Interface variants of a minibinder against Luteimonas RecX

The starting design was a 63-residue, three-helix minibinder that lay against the regulatory protein RecX of Luteimonas, mainly through its second and third helices. All structures and binding outcomes described here were computed, and none was tested experimentally.

Target sequence: MRTKTPSEAAALVDARGIEPGPVDEADAGADSGSRARRRRGEATPAQRALALLVRREHSRPELQRKLIARGVSDDAAEAAVATMVEAGWQDDARFAASLARARVMAGYGPIRIEAELGTHGLGADVVAGALQSIEEDGDADWPARALDLLERRFDAGVLAGDVASRRKAGDFLIRRGFGAEVMRNAIRRFCGR

Starting design: QNYRPLTREEKIEIIREIVEMLRQGFKGLQIFAKIQNKHPVSPETLLELMRDGVRIDEARRRQ

Here is the predicted structure of the unmutated complex.
């Protein structure tokens, strides 16, 4: 057993340059037990907050909301989250970069990413920093990404010959969060440059 | 908060320690305290290594 752990750890360390995107996981609603029964679980609010962060990055409001939903009082949730922030284990900028990367790898464009980050109440500077991190990683060629999505989902001959099919492809790219200019250029290039 | 980058070997050893503590039933805060006492590791790096350790521990439990 011990001999496998170093090999598995080495593989994870070596693969870190290809970062898996964080995504929402299934809710662990089984943890909604009453406070009178906390002793059986032995998890304090701070331990619960850290357990959530160990699974993936969370925004500050998301972490607080999940603790409250699991039966932690408002004051205890706020204190636990403040502890995570002070310790550097919760960080909105790191969360935003992590979410943006996950959405890029799932085929979403910048407008969708900005909108989703906005639902977390993050300021414009934090959102801009997340998109900047995607640019710095070389993953923000939105025209190329939009074209790649068309190549995976549509037939160029069909789109070239049918206005309704081009509208459908355009709507698809808009829903994915690509801007109208990027969408129009991608369809034009895909159909016949 | 002046942390030096960990070597590949240091990261692997920390992950191994995390997996062993998970098997012994330690909670995440206890594990973090023990690792930070022994290694000059940033909170961000420790969180990454903890995620790696949990993945290994969960995979072994499914065997």
């Amino acid at each position: 057993m011990r001999t496998k752990t170093p090999s598995e750890a080495a593989a994870l360390v070596d693969a870190r340059g290809i970062e898996p995107g964080p995504v929402d996981e299934a809710d662990a609603g089984a943890d909604s037990g009453s406070r009178a029964r906390r002793r059986r679980g032995e998890a304090t609010p701070a331990q619960r907050a850290l357990a959530l962060l160990v699974r993936r990055e969370h925004s500050r409001p998301e972490l607080q909301r999940k603790l409250i939903a699991r039966g932690v009082s408002d004051d205890a949730a706020e204190a636990a989250v403040a502890t995570m922030v002070e310790a550097g284990w919760q960080d909105d900028a790191r969360f935003a970069a992590s979410l943006a990367r996950a959405r890029v790898m799932a085929g979403y464009g910048p407008i969708r990413i900005e909108a989703e980050l906005g639902t977390h109440g993050l300021g414009a500077d934090v959102v801009a920093g997340a998109l900047q991190s995607i640019e710095e990683d070389g993953d923000a060629d939105w025209p190329a990404r939009a074209l790649d999505l068309l190549e995976r989902r549509f037939d160029a001959g069909v789109l070239a010959g049918d206005v309704a099919s081009r509208r459908k492809a355009g709507d698809f790219l808009i829903r994915r969060g690509f801007g109208a200019e990027v969408m129009r250029n991608a369809i034009r290039r895909f159909c016949g440059r | 908060q002046n942390y030096r980058p960990l070597t590949r070997e240091e990261k692997i050893e920390i992950i191994r320690e995390i997996v062993e503590m998970l098997r012994q039933g330690f909670k995440g805060l206890q594990i973090f305290a023990k690792i930070q006492n022994k290694h000059p590791v940033s909170p961000e790096t420790l969180l990454e290594l903890m995620r790696d350790g949990v993945r290994i521990d969960e995979a072994r439990r499914r065997q």

Binder L29 and F32, on helix 2, rested on target L50 and W89. From helix 3, L47 and M50 covered target V54, and P43 met target A87 and G88. Binder R51 formed hydrogen bonds to the backbone of target L53 and V54 and a salt bridge with target E57. Each mutant was made from, and compared with, the best design so far, termed the incumbent.

With E48→W in helix 3, the binder was predicted to bind about as before. Neither glutamate nor tryptophan made steady contact with the target, although the binder took a different pose. The starting design remained the incumbent.

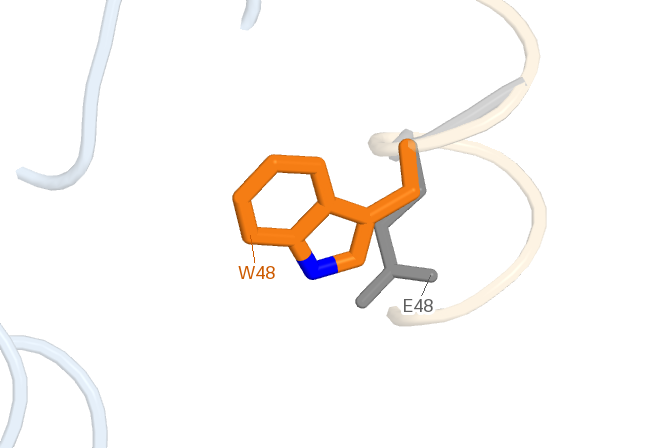
E48→W, with the old side chain gray and the new one orange; target residues, otherwise blue, are too distant to be drawn. These views use one predicted model apiece and draw its polar contacts as dashes; only those that persist from model to model count as bonds in the text.

The E44→G mutant's predicted grip was far tighter than before. The glutamate, on helix 3, had pressed against target R94, whereas glycine only grazed it. The pose shifted, parting binder L29 from target A46 and binder P43 from target A87. Despite the complementary charges, the glutamate may have crowded the arginine. This mutant became the incumbent.

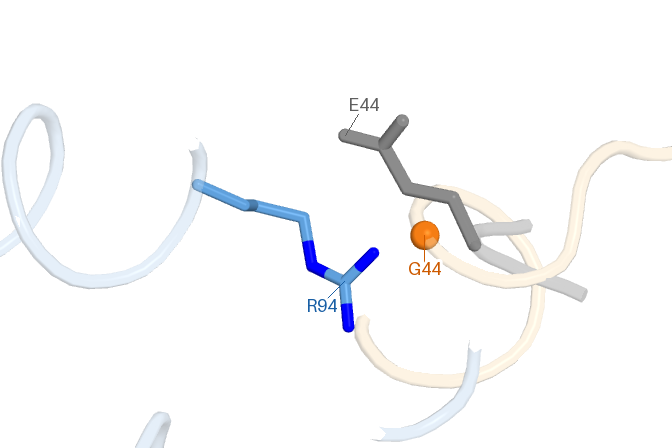
E44→G beside target R94.

For P43→M, the computed affinity was far lower than the incumbent's. Proline had fitted against target G88 and W89, but the mutant could not be placed with confidence. A compact, rigid ring probably suited this target loop, and the start of helix 3, better than a long, flexible chain.

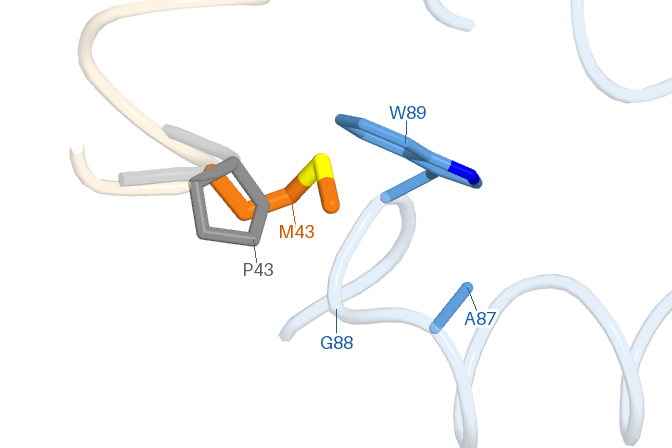
P43→M laid onto the earlier pose, with target A87, G88 and W89.

When G44→E/M50→I was present, the modelled hold loosened greatly. No reliable pose emerged. Restoring the glutamate near target R94 could have explained the loss alone, so the effect of putting a branched isoleucine where M50 had covered target V54 remained unknown.

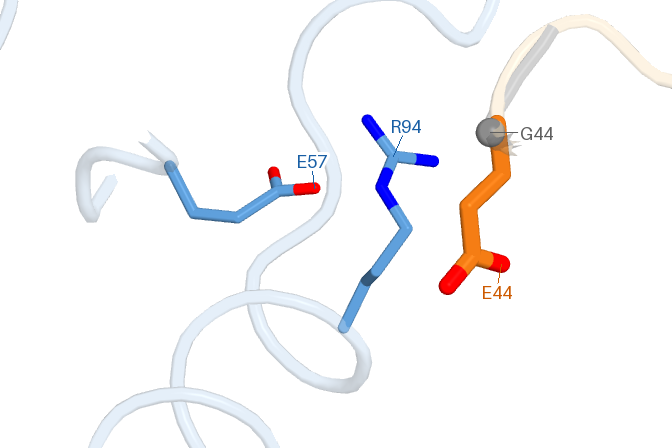
G44→E laid onto the earlier pose, with target E57 and R94.

Once L47→M was introduced, the binder was expected to bind much as before. Like leucine, methionine lay against target L53, V54 and W89, suggesting that either hydrophobic chain could fill this site. Binder F32 gained target V54 while binder P43 lost target W89. Leucine was retained.

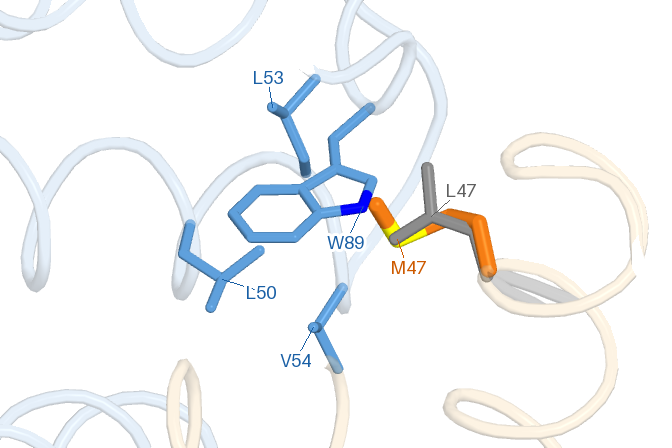
L47→M among target L50, L53, V54 and W89.

The P43→A/R51→K mutant's computed grip was far looser. Its placement was uncertain, leaving no new contacts to interpret. Alanine lacked the ring that had met target G88 and W89. Lysine kept the charge, but probably could not match arginine in engaging both target E57 and the neighbouring backbone. Either mutation could have been responsible.

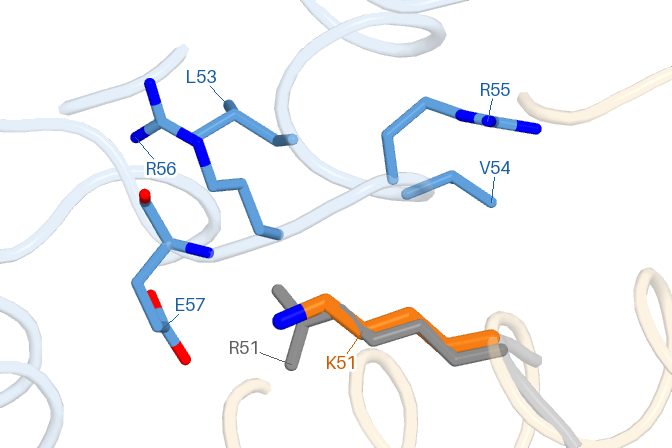
R51→K laid onto the earlier pose, with target L53 through E57.

With G44→Y, predicted affinity was lower than the incumbent's. Tyrosine leaned on target R94, which glycine had scarcely reached. In the shifted pose, binder L29 regained target A46, but binder P43 lost target W89 and binder L47 lost target L53. As with glutamate, bulk here seemed to hinder the seating of helix 3.

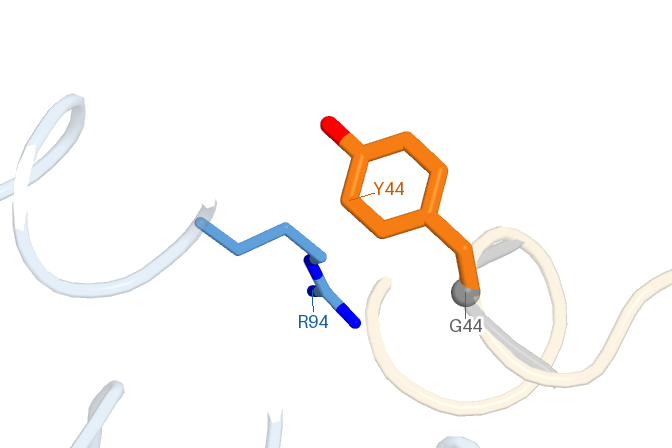
G44→Y beside target R94.

In the presence of G28→L/P43→V, the modelled hold loosened. On helix 2, leucine reached target L50, A51 and V54, where glycine had only brushed L50. Valine kept the proline's contacts with target G88 and W89 and added target P6, while binder L47 lost target L53. Removing the proline may have outweighed the added packing, although neither mutation was tested alone.

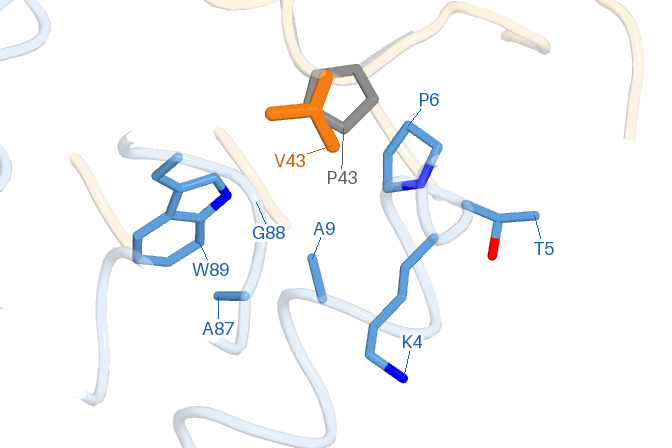
P43→V with nearby target residues, including P6, G88 and W89.

Once K27→D was introduced, the binder was predicted to bind more tightly. Lysine, in the loop before helix 2, had hardly met target Q47, whereas aspartate formed a hydrogen bond with it. A short carboxylate can accept such a bond from a glutamine amide, which plausibly explained the gain. Binder L29 and I56 also recovered contact with target A46 and L12, respectively. The mutation joined E44→G in the incumbent.

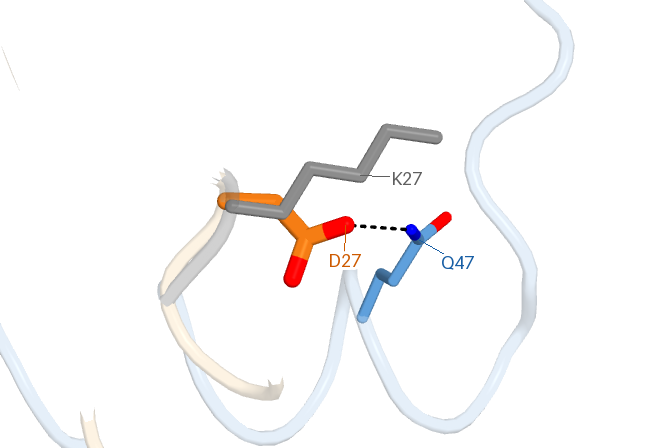
K27→D beside target Q47.

The L22→T/E58→K mutant's predicted grip was far looser than before. Neither position, in helices 1 and 3 respectively, touched the target steadily in the incumbent or the mutant. Binder I56 slipped off target L12, but the contacts did not readily explain so large a loss.

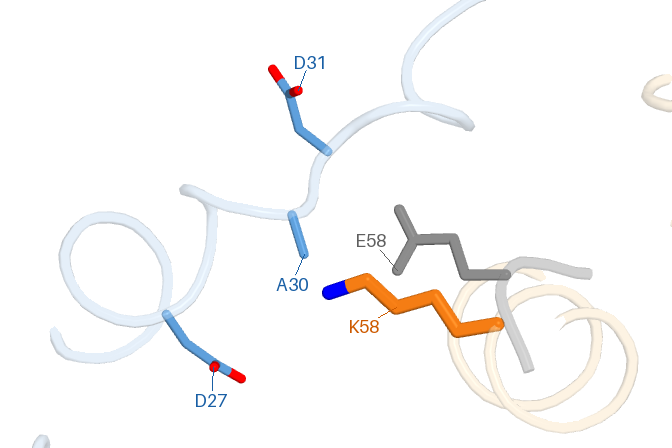
E58→K with target D27, A30 and D31.

For G28→V, the computed affinity was about the same as the incumbent's. Valine settled on target L50 and V54, which glycine had left largely untouched, and binder L46 reached target W89. However, binder D27 lost its hydrogen bond to target Q47, and binder L29 left target A46 and Q47. Gains and losses apparently cancelled, and glycine was kept.

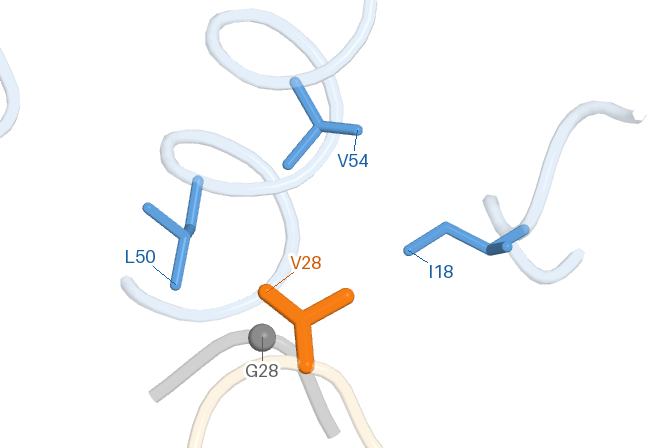
G28→V with target I18, L50 and V54.

With P43→N in place, the modelled hold loosened sharply. Asparagine preserved the contact with target G88, added W89 and formed a hydrogen bond to the backbone of target A87, while binder L29 lost target A46. Richer local contacts thus accompanied a poorer result, suggesting that proline's value lay in its rigidity.

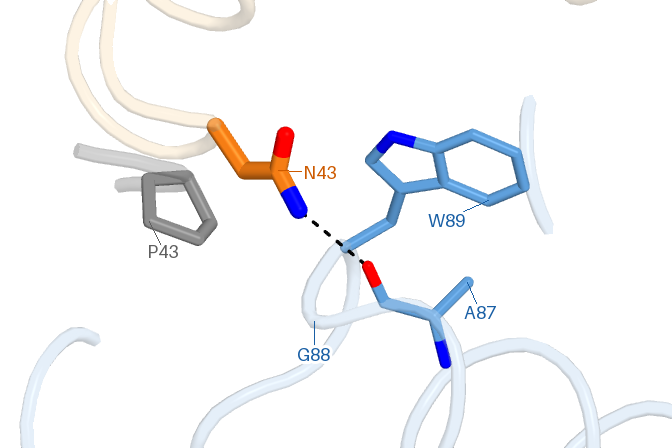
P43→N against target A87, G88 and W89.

After R8→Y in helix 1, the binder was expected to bind about as before. Arginine had skimmed target A10, and tyrosine merely skimmed target K4 and T5, so the position appeared peripheral. Binder I56 lost target L12 without evident cost. The mutation was not carried forward.

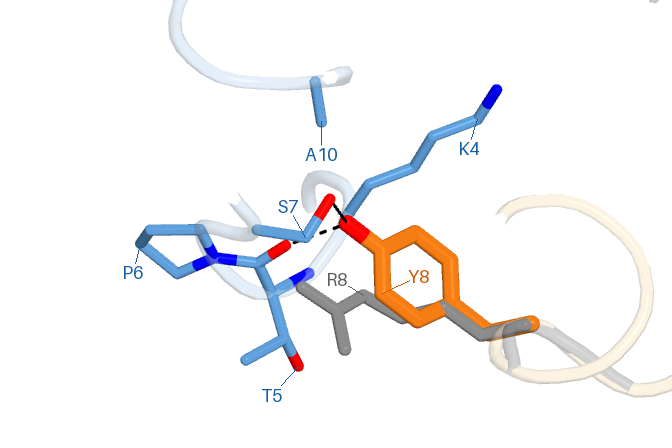
R8→Y near target K4, T5, P6, S7 and A10.

The I12→E/G28→Y mutant's predicted grip was tighter than before. The binder adopted a different pose, with tyrosine spread over target L50, A51 and V54. On helix 1, isoleucine had lightly touched target P6, A9 and A10, whereas glutamate made no lasting contact. An aromatic ring covering a hydrophobic patch offered a plausible explanation, but the contributions of the two mutations could not be separated. Both entered the incumbent.

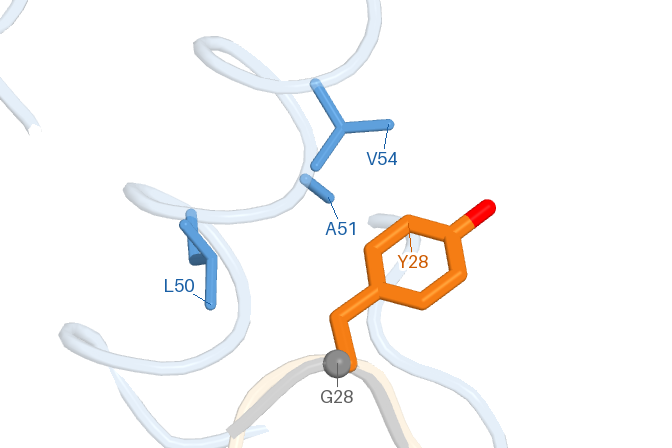
G28→Y against target L50, A51 and V54.

For Q36→Y/N37→R, both on helix 2, the computed affinity was lower than the incumbent's. Glutamine had lain against target P6 and W89; tyrosine kept W89 and formed a hydrogen bond to it, but left P6. Arginine gave up the asparagine's hydrogen bond to target S7 and found no steady partner. Although binder A33 gained target V13, releasing P6 and S7 may have cost more. Neither mutation was kept.

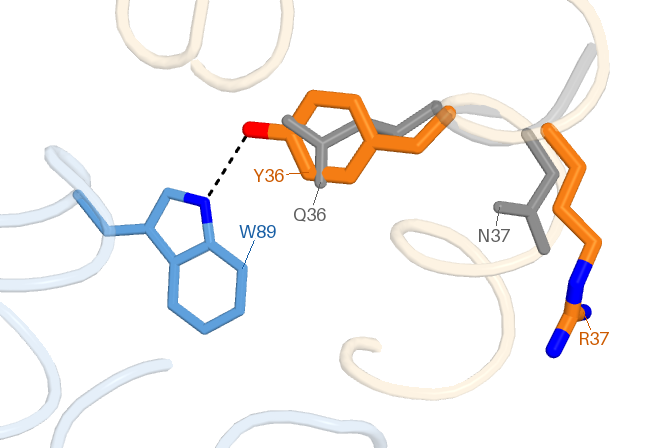
Q36→Y/N37→R beside target W89.

The best design overall carried I12→E/K27→D/G28→Y/E44→G. Its interface was modelled with confidence, and it was predicted to bind far better than the starting design.

Final design: QNYRPLTREEKEEIIREIVEMLRQGFDYLQIFAKIQNKHPVSPGTLLELMRDGVRIDEARRRQ

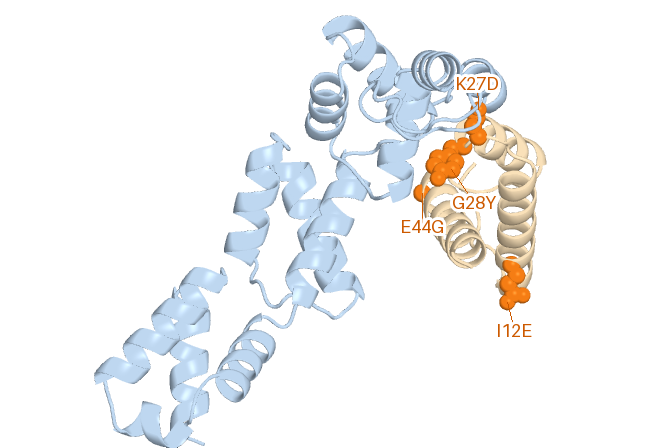
The final complex, with the target pale blue, the binder pale orange and the side chains that differ from the start as orange spheres.

Taken together, the predictions favored a binder that covered target L50, L53, V54 and W89 with hydrophobic side chains. Binder Y28, L29, F32, L47 and M50 supplied these, with methionine tolerated at 47 and the benefit of tyrosine at 28 seen only alongside E12. Around this patch, the favored polar residues were arginine at 51 for target E57 and the adjacent backbone, aspartate at 27 near target Q47, and the Q36 and N37 pair against target P6, S7 and W89.

At the start of helix 3, the predictions favored proline at 43 followed by glycine at 44. They argued against larger side chains facing target R94, and against replacing the proline, since every mutant that lacked it fared worse, even when it gained contacts. The pairs that included M50→I, R51→K or L22→T with E58→K were also disfavored, although no single mutation among these could be blamed.